The starting design was an 85-residue helical minibinder against cytochrome c55X NirC from Methylomonas.

Target sequence: MRLAWVLGVFCFGVCADEPGAARQQELENMLKHDCGSCHGLPPKGGLGPSLMPDALAGKNDALLFDAIRNGRAGTAMPSWRPFLNDAEIRWMVGRLRQR

Starting design: SEEKRQRILAFFERAVAELARSPLSERERAALEVLRDSTRQLRAALAAGAPSEQFVGQAIAAYRILRRERGEKPIPFQEFLELFQ

In silico complex, binder last:
Amino acid sequence: MRLAWVLGVFCFGVCADEPGAARQQELENMLKHDCGSCHGLPPKGGLGPSLMPDALAGKNDALLFDAIRNGRAGTAMPSWRPFLNDAEIRWMVGRLRQR
Amino acid sequence: SEEKRQRILAFFERAVAELARSPLSERERAALEVLRDSTRQLRAALAAGAPSEQFVGQAIAAYRILRRERGEKPIPFQEFLELFQ
Repeated sequence: MRLAWVLGVFCFGVCADEPGAARQQELENMLKHDCGSCHGLPPKGGLGPSLMPDALAGKNDALLFDAIRNGRAGTAMPSWRPFLNDAEIRWMVGRLRQR
Repeated sequence: SEEKRQRILAFFERAVAELARSPLSERERAALEVLRDSTRQLRAALAAGAPSEQFVGQAIAAYRILRRERGEKPIPFQEFLELFQ
């Protein structure tokens, strides 16, 4: 029982580097208010491009991760690295595809 | 324009100076440091004639987060557009 949990936790430990529930709620608020300020709410586009799942379908996760982490030079898309760790960015990429 | 970008820089430099004199929580101070760093990078980019738009976006993001941590009403994006226009 505990050995099976330990094996599952090691797999989940790598995959379950997810933000805790309270942090997930904060990240949802960031999607609505901070990302939505340029991308819209729902994020169908505004000054920034659409973030709806159909608009993201042709873009791989590494592209989306890099855009959030490092921003896009020459545009107003900021680096979010000061506010988000890598696990939180990965969580947000997954969350954007589920909307 | 360079004049518009200098006005944006001045806005954030004033905001940083005013907030640095305010009592701030640890989370608010952390957001202020990001705003301060973004504003410094904006100044350096303008002085070098380098692309500056990302640093403007970063300063806006930090400023909005700082206001939210302070319990202040979010500034609509159109107000920031007027700062850029």

Binder helix 3 supplied most of the contacts, running from a target loop (T75, P78, W80, F83) to the target helix bearing H33 and D34. Helix 2 touched target E26, P82 and F83, while helix 4 lay against target S37, C38 and L47. All structures and effects described here were computed, by predicting each complex and assessing its interface, and none was measured. Each design was compared with the best one so far, called the working design. Residues belong to the binder unless labelled as the target's.

## Design 1: I65K

I65, on helix 3, packed against target F83. With the I65K change, the binder was predicted to hold the target far more loosely, and the starting design was retained. No reliable pose emerged. Lysine probably put a charge where the aromatic ring needed a nonpolar partner.

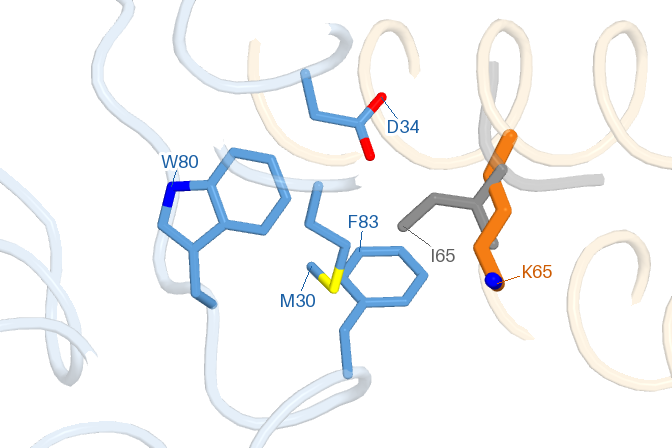
I65K is shown with target M30, D34, W80 and F83, with the old side chain gray, the new one orange and target residues blue. Here and below, any dashes link polar atoms that lie close in one sampled model; only those that persist from model to model count as bonds in the text.

## Design 2: V34A

V34, on helix 2, rested on target P82 and F83. V34A likely disfavored complex formation and was dropped. The variant could not be placed with confidence, perhaps because alanine was too short to cover this hydrophobic patch.

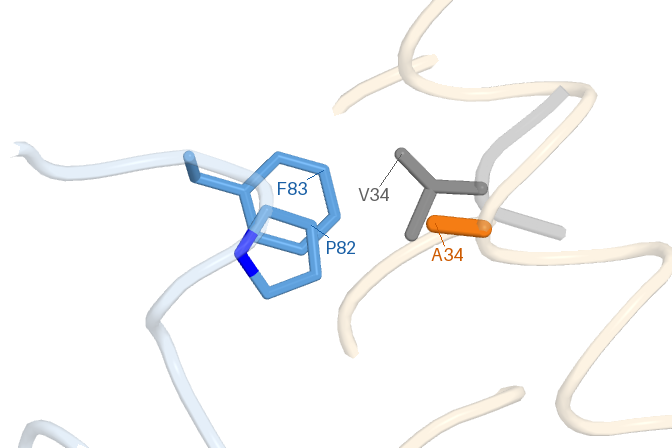
V34A is shown with target P82 and F83.

## Design 3: A30R, E53Q and G57S

A30, on helix 2, had no consistent target contact. On helix 3, E53 packed on target T75, and G57 only grazed target A76 and P78. The triple variant's predicted affinity increased, and it became the working design.

S57 packed on target A76 and P78 and hydrogen-bonded to the A76 backbone. Q53 touched target T75 and A76, while R30 formed no lasting contact. Elsewhere, Q58 reached target S79 and L81 left target L47. A small hydroxyl side chain plausibly suited the loop's exposed backbone, although no change was tested alone.

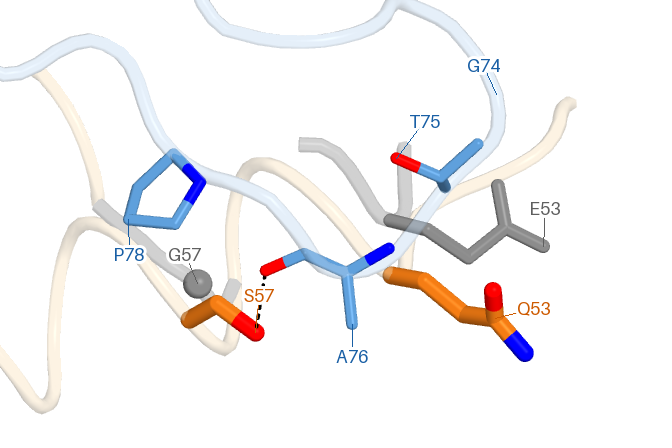
E53Q and G57S are shown with target G74, T75, A76 and P78.

## Design 4: A61L

A61, on helix 3, lay against target W80. Carrying A61L, the binder was expected to bind about as before, so alanine stayed. Leucine touched target D34 and F83 as well as W80. Any benefit from added packing may have been offset by crowding the charged aspartate.

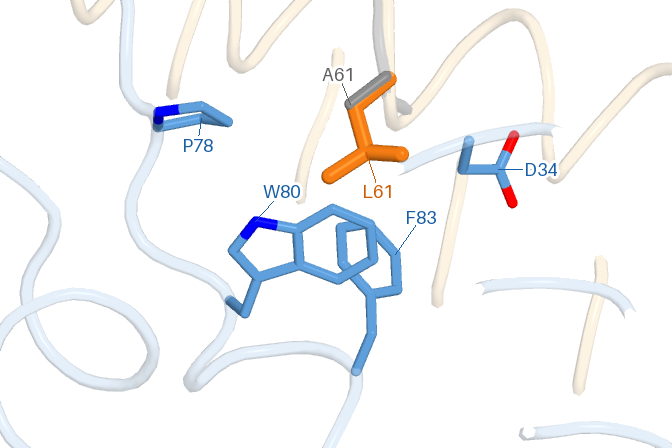
A61L is shown with target D34, P78, W80 and F83.

## Design 5: Q54D and R68E

On helix 3, Q54 hydrogen-bonded to the backbone of target M77 and, through its own backbone, to that of target T75. R68 formed a salt bridge with target D34. Together, the changes likely disfavored complex formation strongly, and both were discarded.

The model gave no dependable pose. Glutamate would be expected to repel target D34, and aspartate lacks glutamine's hydrogen-bond donor, so either could have been responsible.

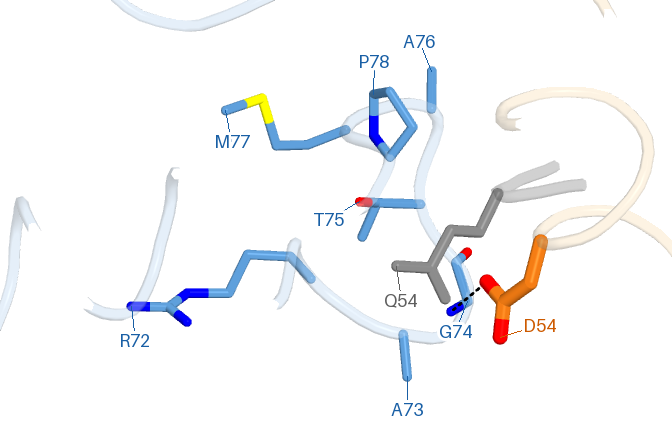
Q54D is shown with the target loop from R72 to P78.

## Design 6: Y63L

Y63, on helix 3, had no persistent contact with the target. The Y63L variant's computed affinity rose sharply, and it became the working design.

L63 made no steady contact either, but other residues shifted. A62 now packed on target F83, F77 on target W80 and L81 on target A76. Q53, Q58 and F77 lost their packing on target A76, P78 and C38, respectively. The effect appeared indirect, possibly because leucine let the binder's helices settle differently.

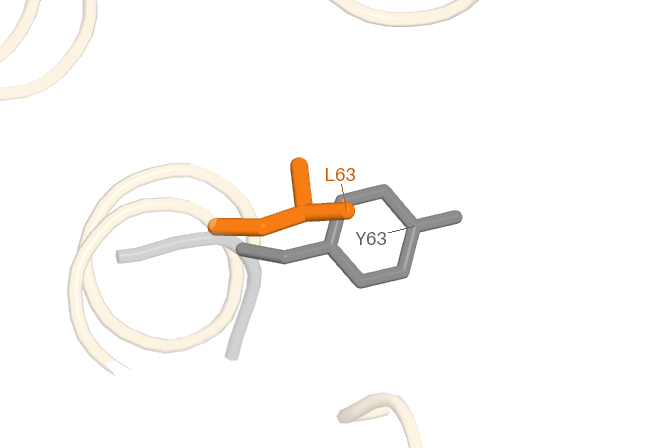
Y63L is shown, with no target residue near enough to be drawn.

## Design 7: V34F, Q54A and R64N

V34 packed on target P82 and F83, and Q54 bonded to the backbone of target T75 and M77. R64, on helix 3, formed a salt bridge with target D34 and a hydrogen bond to the target H33 backbone. With these changes, modelled binding was much looser, and the working design stood.

No credible pose was found. Alanine removed the amide at 54, and asparagine the charge and reach at 64, but the three effects could not be separated.

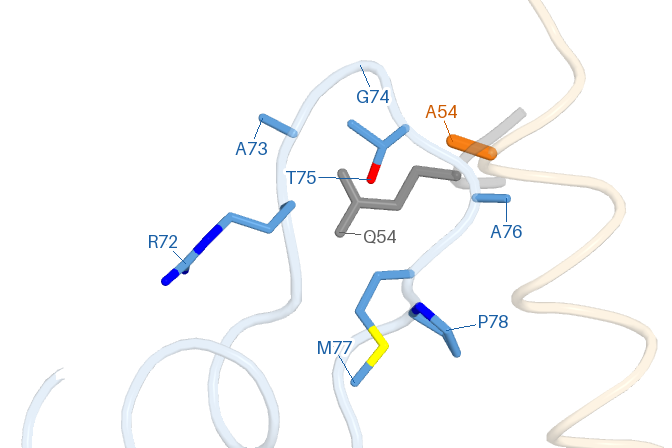
Q54A is shown with target R72 to P78, with the variant laid onto the earlier design's pose.

## Design 8: I8V

I8, on helix 1, had no regular target contact. I8V likely left complex formation unaffected and was not kept. Valine also stayed clear of the target, consistent with a conservative change outside the interface.

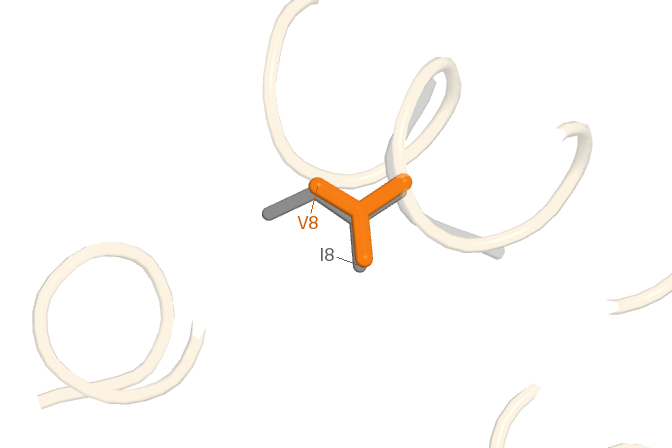
I8V is shown, with no target residue within drawing range.

## Design 9: A61L

A61 still packed on target W80, now in a design containing L63. The A61L variant's predicted affinity was roughly maintained, and alanine was again retained.

Leucine contacted target D34, P78, W80 and F83, and Q58 regained target P78. However, A62 lost target F83 and F77 lost target W80, suggesting that the larger side chain merely redistributed packing.

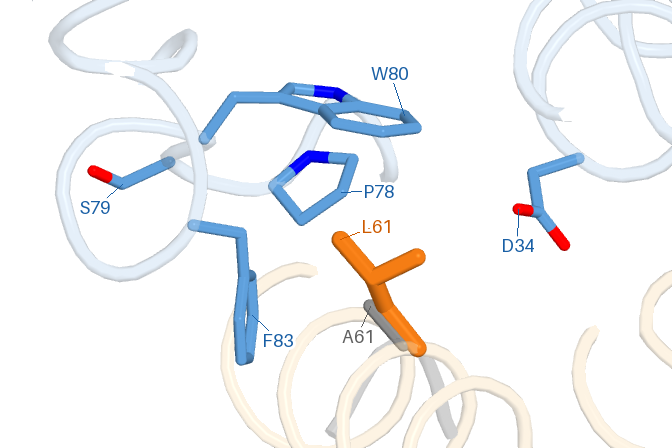
A61L is shown with target D34, P78, S79, W80 and F83.

## Design 10: V34F

V34 sat against target P82 and F83. With V34F alone, the binder was predicted to bind much as before, and valine stayed.

Phenylalanine covered the same residues. Q53 gained target A76, Q58 moved from target S79 to P78, and A62 lost target F83. The patch seemed to need at least valine's bulk without rewarding more. This also pointed to Q54A or R64N as the likelier problem in design 7.

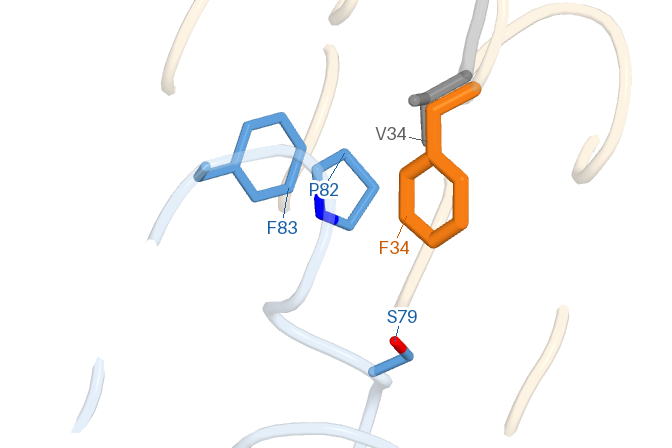
V34F is shown with target S79, P82 and F83.

## Design 11: R27N, R68I and F77H

R27, on helix 2, formed a salt bridge with target E26 while lying near the like-charged target R23. R68 paired with target D34, and F77, on helix 4, packed on target S37 and W80. The combination was predicted to hinder complex formation severely and was set aside.

The pose became uncertain. Removing both arginines' charges and making the ring at 77 more polar could each have contributed.

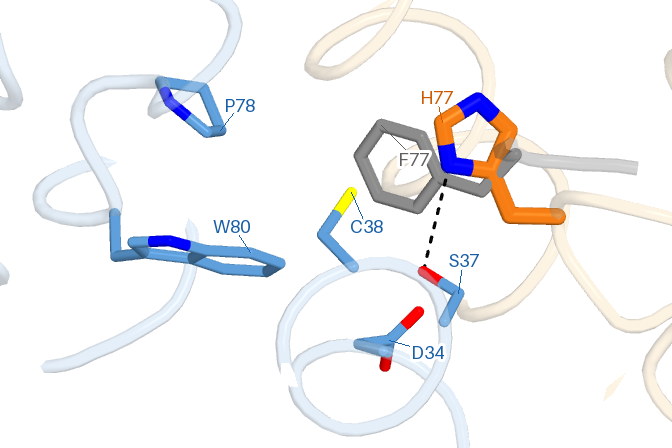
F77H is shown with target D34, S37, C38, P78 and W80.

## Design 12: Q53V, Q54N and R64K

Q53 only brushed target G74, T75 and A76. Q54 bonded to the backbone of target T75 and M77, and R64 engaged target H33 and D34. This variant's computed affinity decreased, and it was not carried forward.

V53 packed on target T75 and A76, and N54 bonded to the backbone of target R72, T75 and M77. K64 kept the bond to target H33 and added one to target S37, but lacked the D34 salt bridge. The packing gained in design 6 also disappeared. These losses may have outweighed the new bonds, though no single change could be blamed.

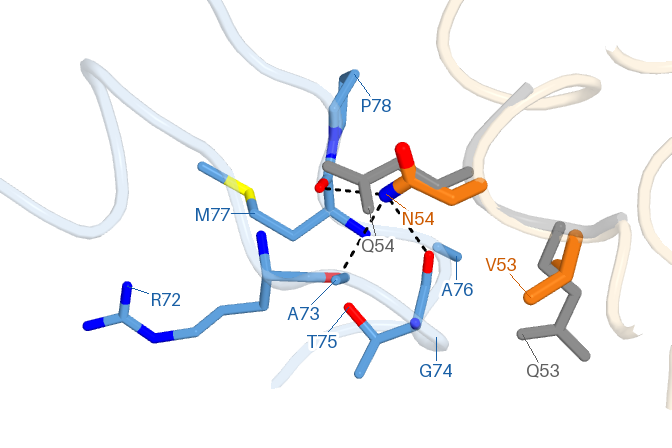
Q54N and Q53V are shown with target R72 to P78.

## Design 13: Q78R and F80T

On helix 4, Q78 packed on target L47, and F80 had no stable target contact. With both changes, the binder was predicted to bind more tightly, and this became the working design.

R78 still packed on target L47, and its backbone hydrogen-bonded to target S37. T80 made no steady contact, while Q54 regained a bond to the target N70 backbone that it had made in the starting design. Since neither new bond involved a changed side chain, a small repositioning of the binder by either change was a plausible cause.

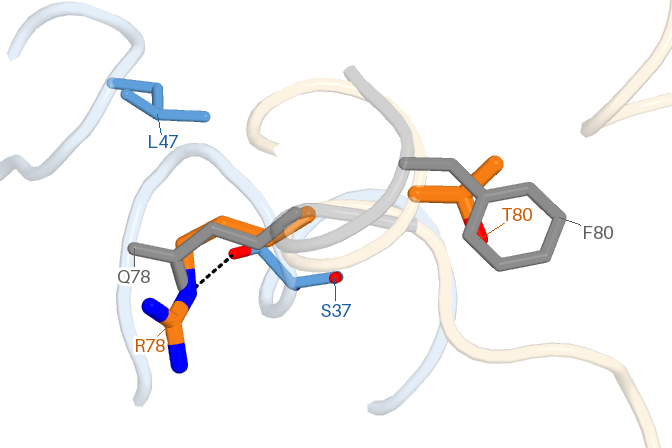
Q78R and F80T are shown with target S37 and L47.

## Design 14: V34F, Q53E and Q54A

V34 packed on target P82 and F83, Q53 on target T75, and Q54 bonded to the backbone of target N70, T75 and M77. These changes likely disfavored complex formation heavily, and none was kept.

The complex could not be modelled confidently. V34F had been neutral alone and E53 had allowed a pose in the starting design, so loss of the Q54 amide was the leading suspect, though unproven.

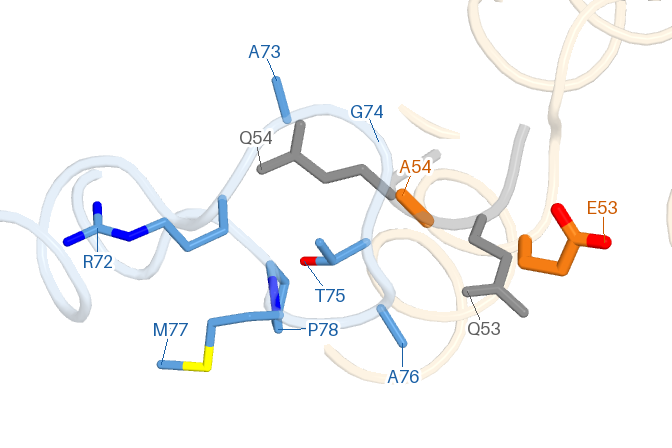
Q54A and Q53E are shown with target R72 to P78, with the variant superposed on the earlier design's pose.

## Design 15: S57F and Q58L

On helix 3, S57 packed on target A76 and P78 and bonded to the A76 backbone. Q58 packed on target S79 and bonded to its backbone. The double variant's predicted affinity fell steeply, leaving the working design unchanged.

F57 packed on target A76 and P78, and L58 on target P78 and F83, but both hydrogen bonds vanished. F77 traded target W80 for C38 and L47, R78 lost its bond to target S37, and L81 lost target A76. Hydrophobic bulk apparently could not replace polar contacts with this loop.

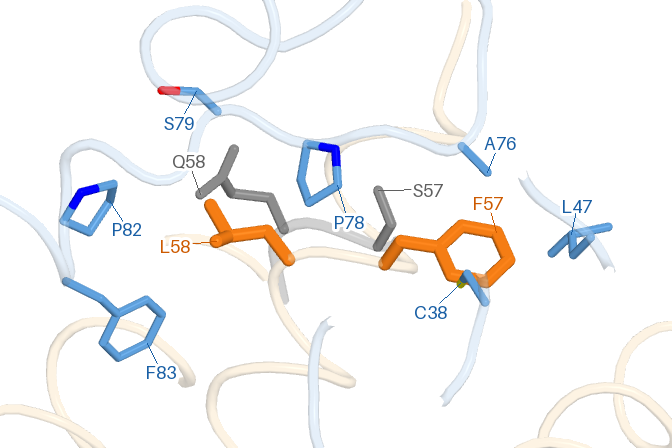
Q58L and S57F are shown with target C38, L47, A76, P78, S79, P82 and F83.

## Design 16: R68Y and L81V

R68 paired with target D34, and L81, on helix 4, spanned target L47 and A76. With these changes, the binder was expected to bind far more loosely, and both were dropped.

Y68 had no consistent contact, and V81 reached only target L47. A61 gained target F83, but Q54, F77 and R78 lost contacts with target N70, W80 and S37, respectively. The missing charge, the shorter side chain or both probably loosened the fit.

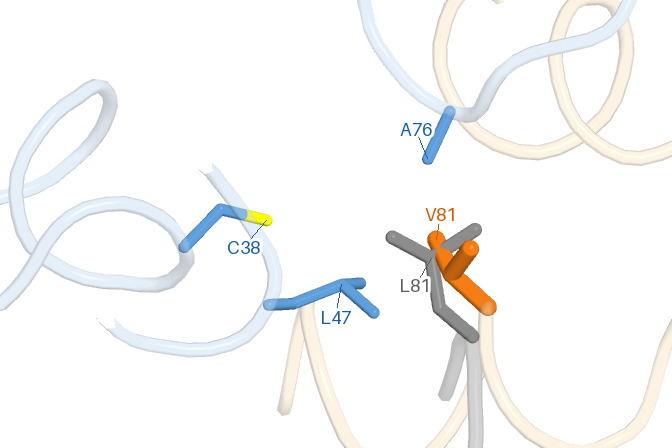
L81V is shown with target C38, L47 and A76.

## Design 17: R27K and R64Q

R27 formed a salt bridge with target E26, near target R23. R64 formed one with target D34 and bonded to the target H33 backbone. The pair of changes likely disfavored complex formation strongly and was not adopted.

K27 remained near target R23 without bridging to E26, and Q64 scarcely reached target D34. Q54 lost target N70, Q58 lost its packing on target S79, and F77 moved from target W80 to C38. Losing both salt bridges was the probable cause, with their separate shares unknown.

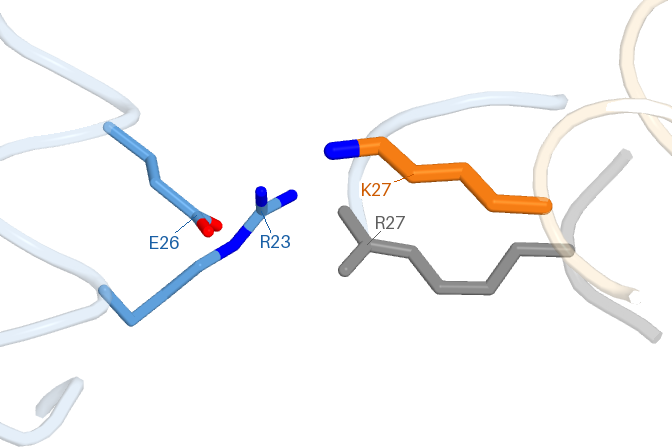
R27K is shown with target R23 and E26.

## The resulting binder

Design 13 was the best overall, carrying A30R, E53Q, G57S, Y63L, Q78R and F80T. Its interface was confidently modelled, and its predicted binding was far better than that of the starting design.

Final design: SEEKRQRILAFFERAVAELARSPLSERERRALEVLRDSTRQLRAALAAGAPSQQFVSQAIAALRILRRERGEKPIPFRETLELFQ

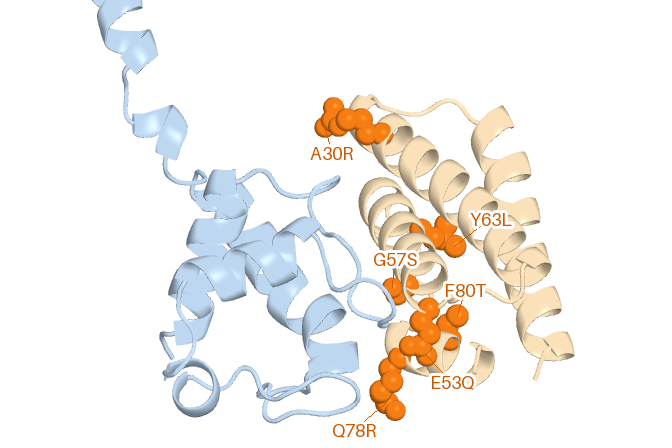
The final complex is shown with the target pale blue, the binder pale orange and side chains that differ from the start as orange spheres.

The predictions favored a binder that met the target's loop backbone with polar side chains (Q54, S57 and Q58) and its acidic residues with arginines (R27 for target E26, R64 and R68 for target D34). Support for these choices came from combined changes, and even designs substituting lysine at 27 or 64 lost the corresponding salt bridge.

The models also favored nonpolar cover for target P82 and F83, from I65 and a residue at least as large as valine at 34. On helix 4, F77 packed on target W80, and R78 and L81 on target L47. The largest predicted gain came from leucine at 63, which made no steady target contact.

Extra bulk at 34 or 61 brought no predicted benefit. The predictions argued against a charge at 65, alanine at 34, removing the amide at 54, hydrophobic residues at 57 and 58 together, and giving up the salt bridges.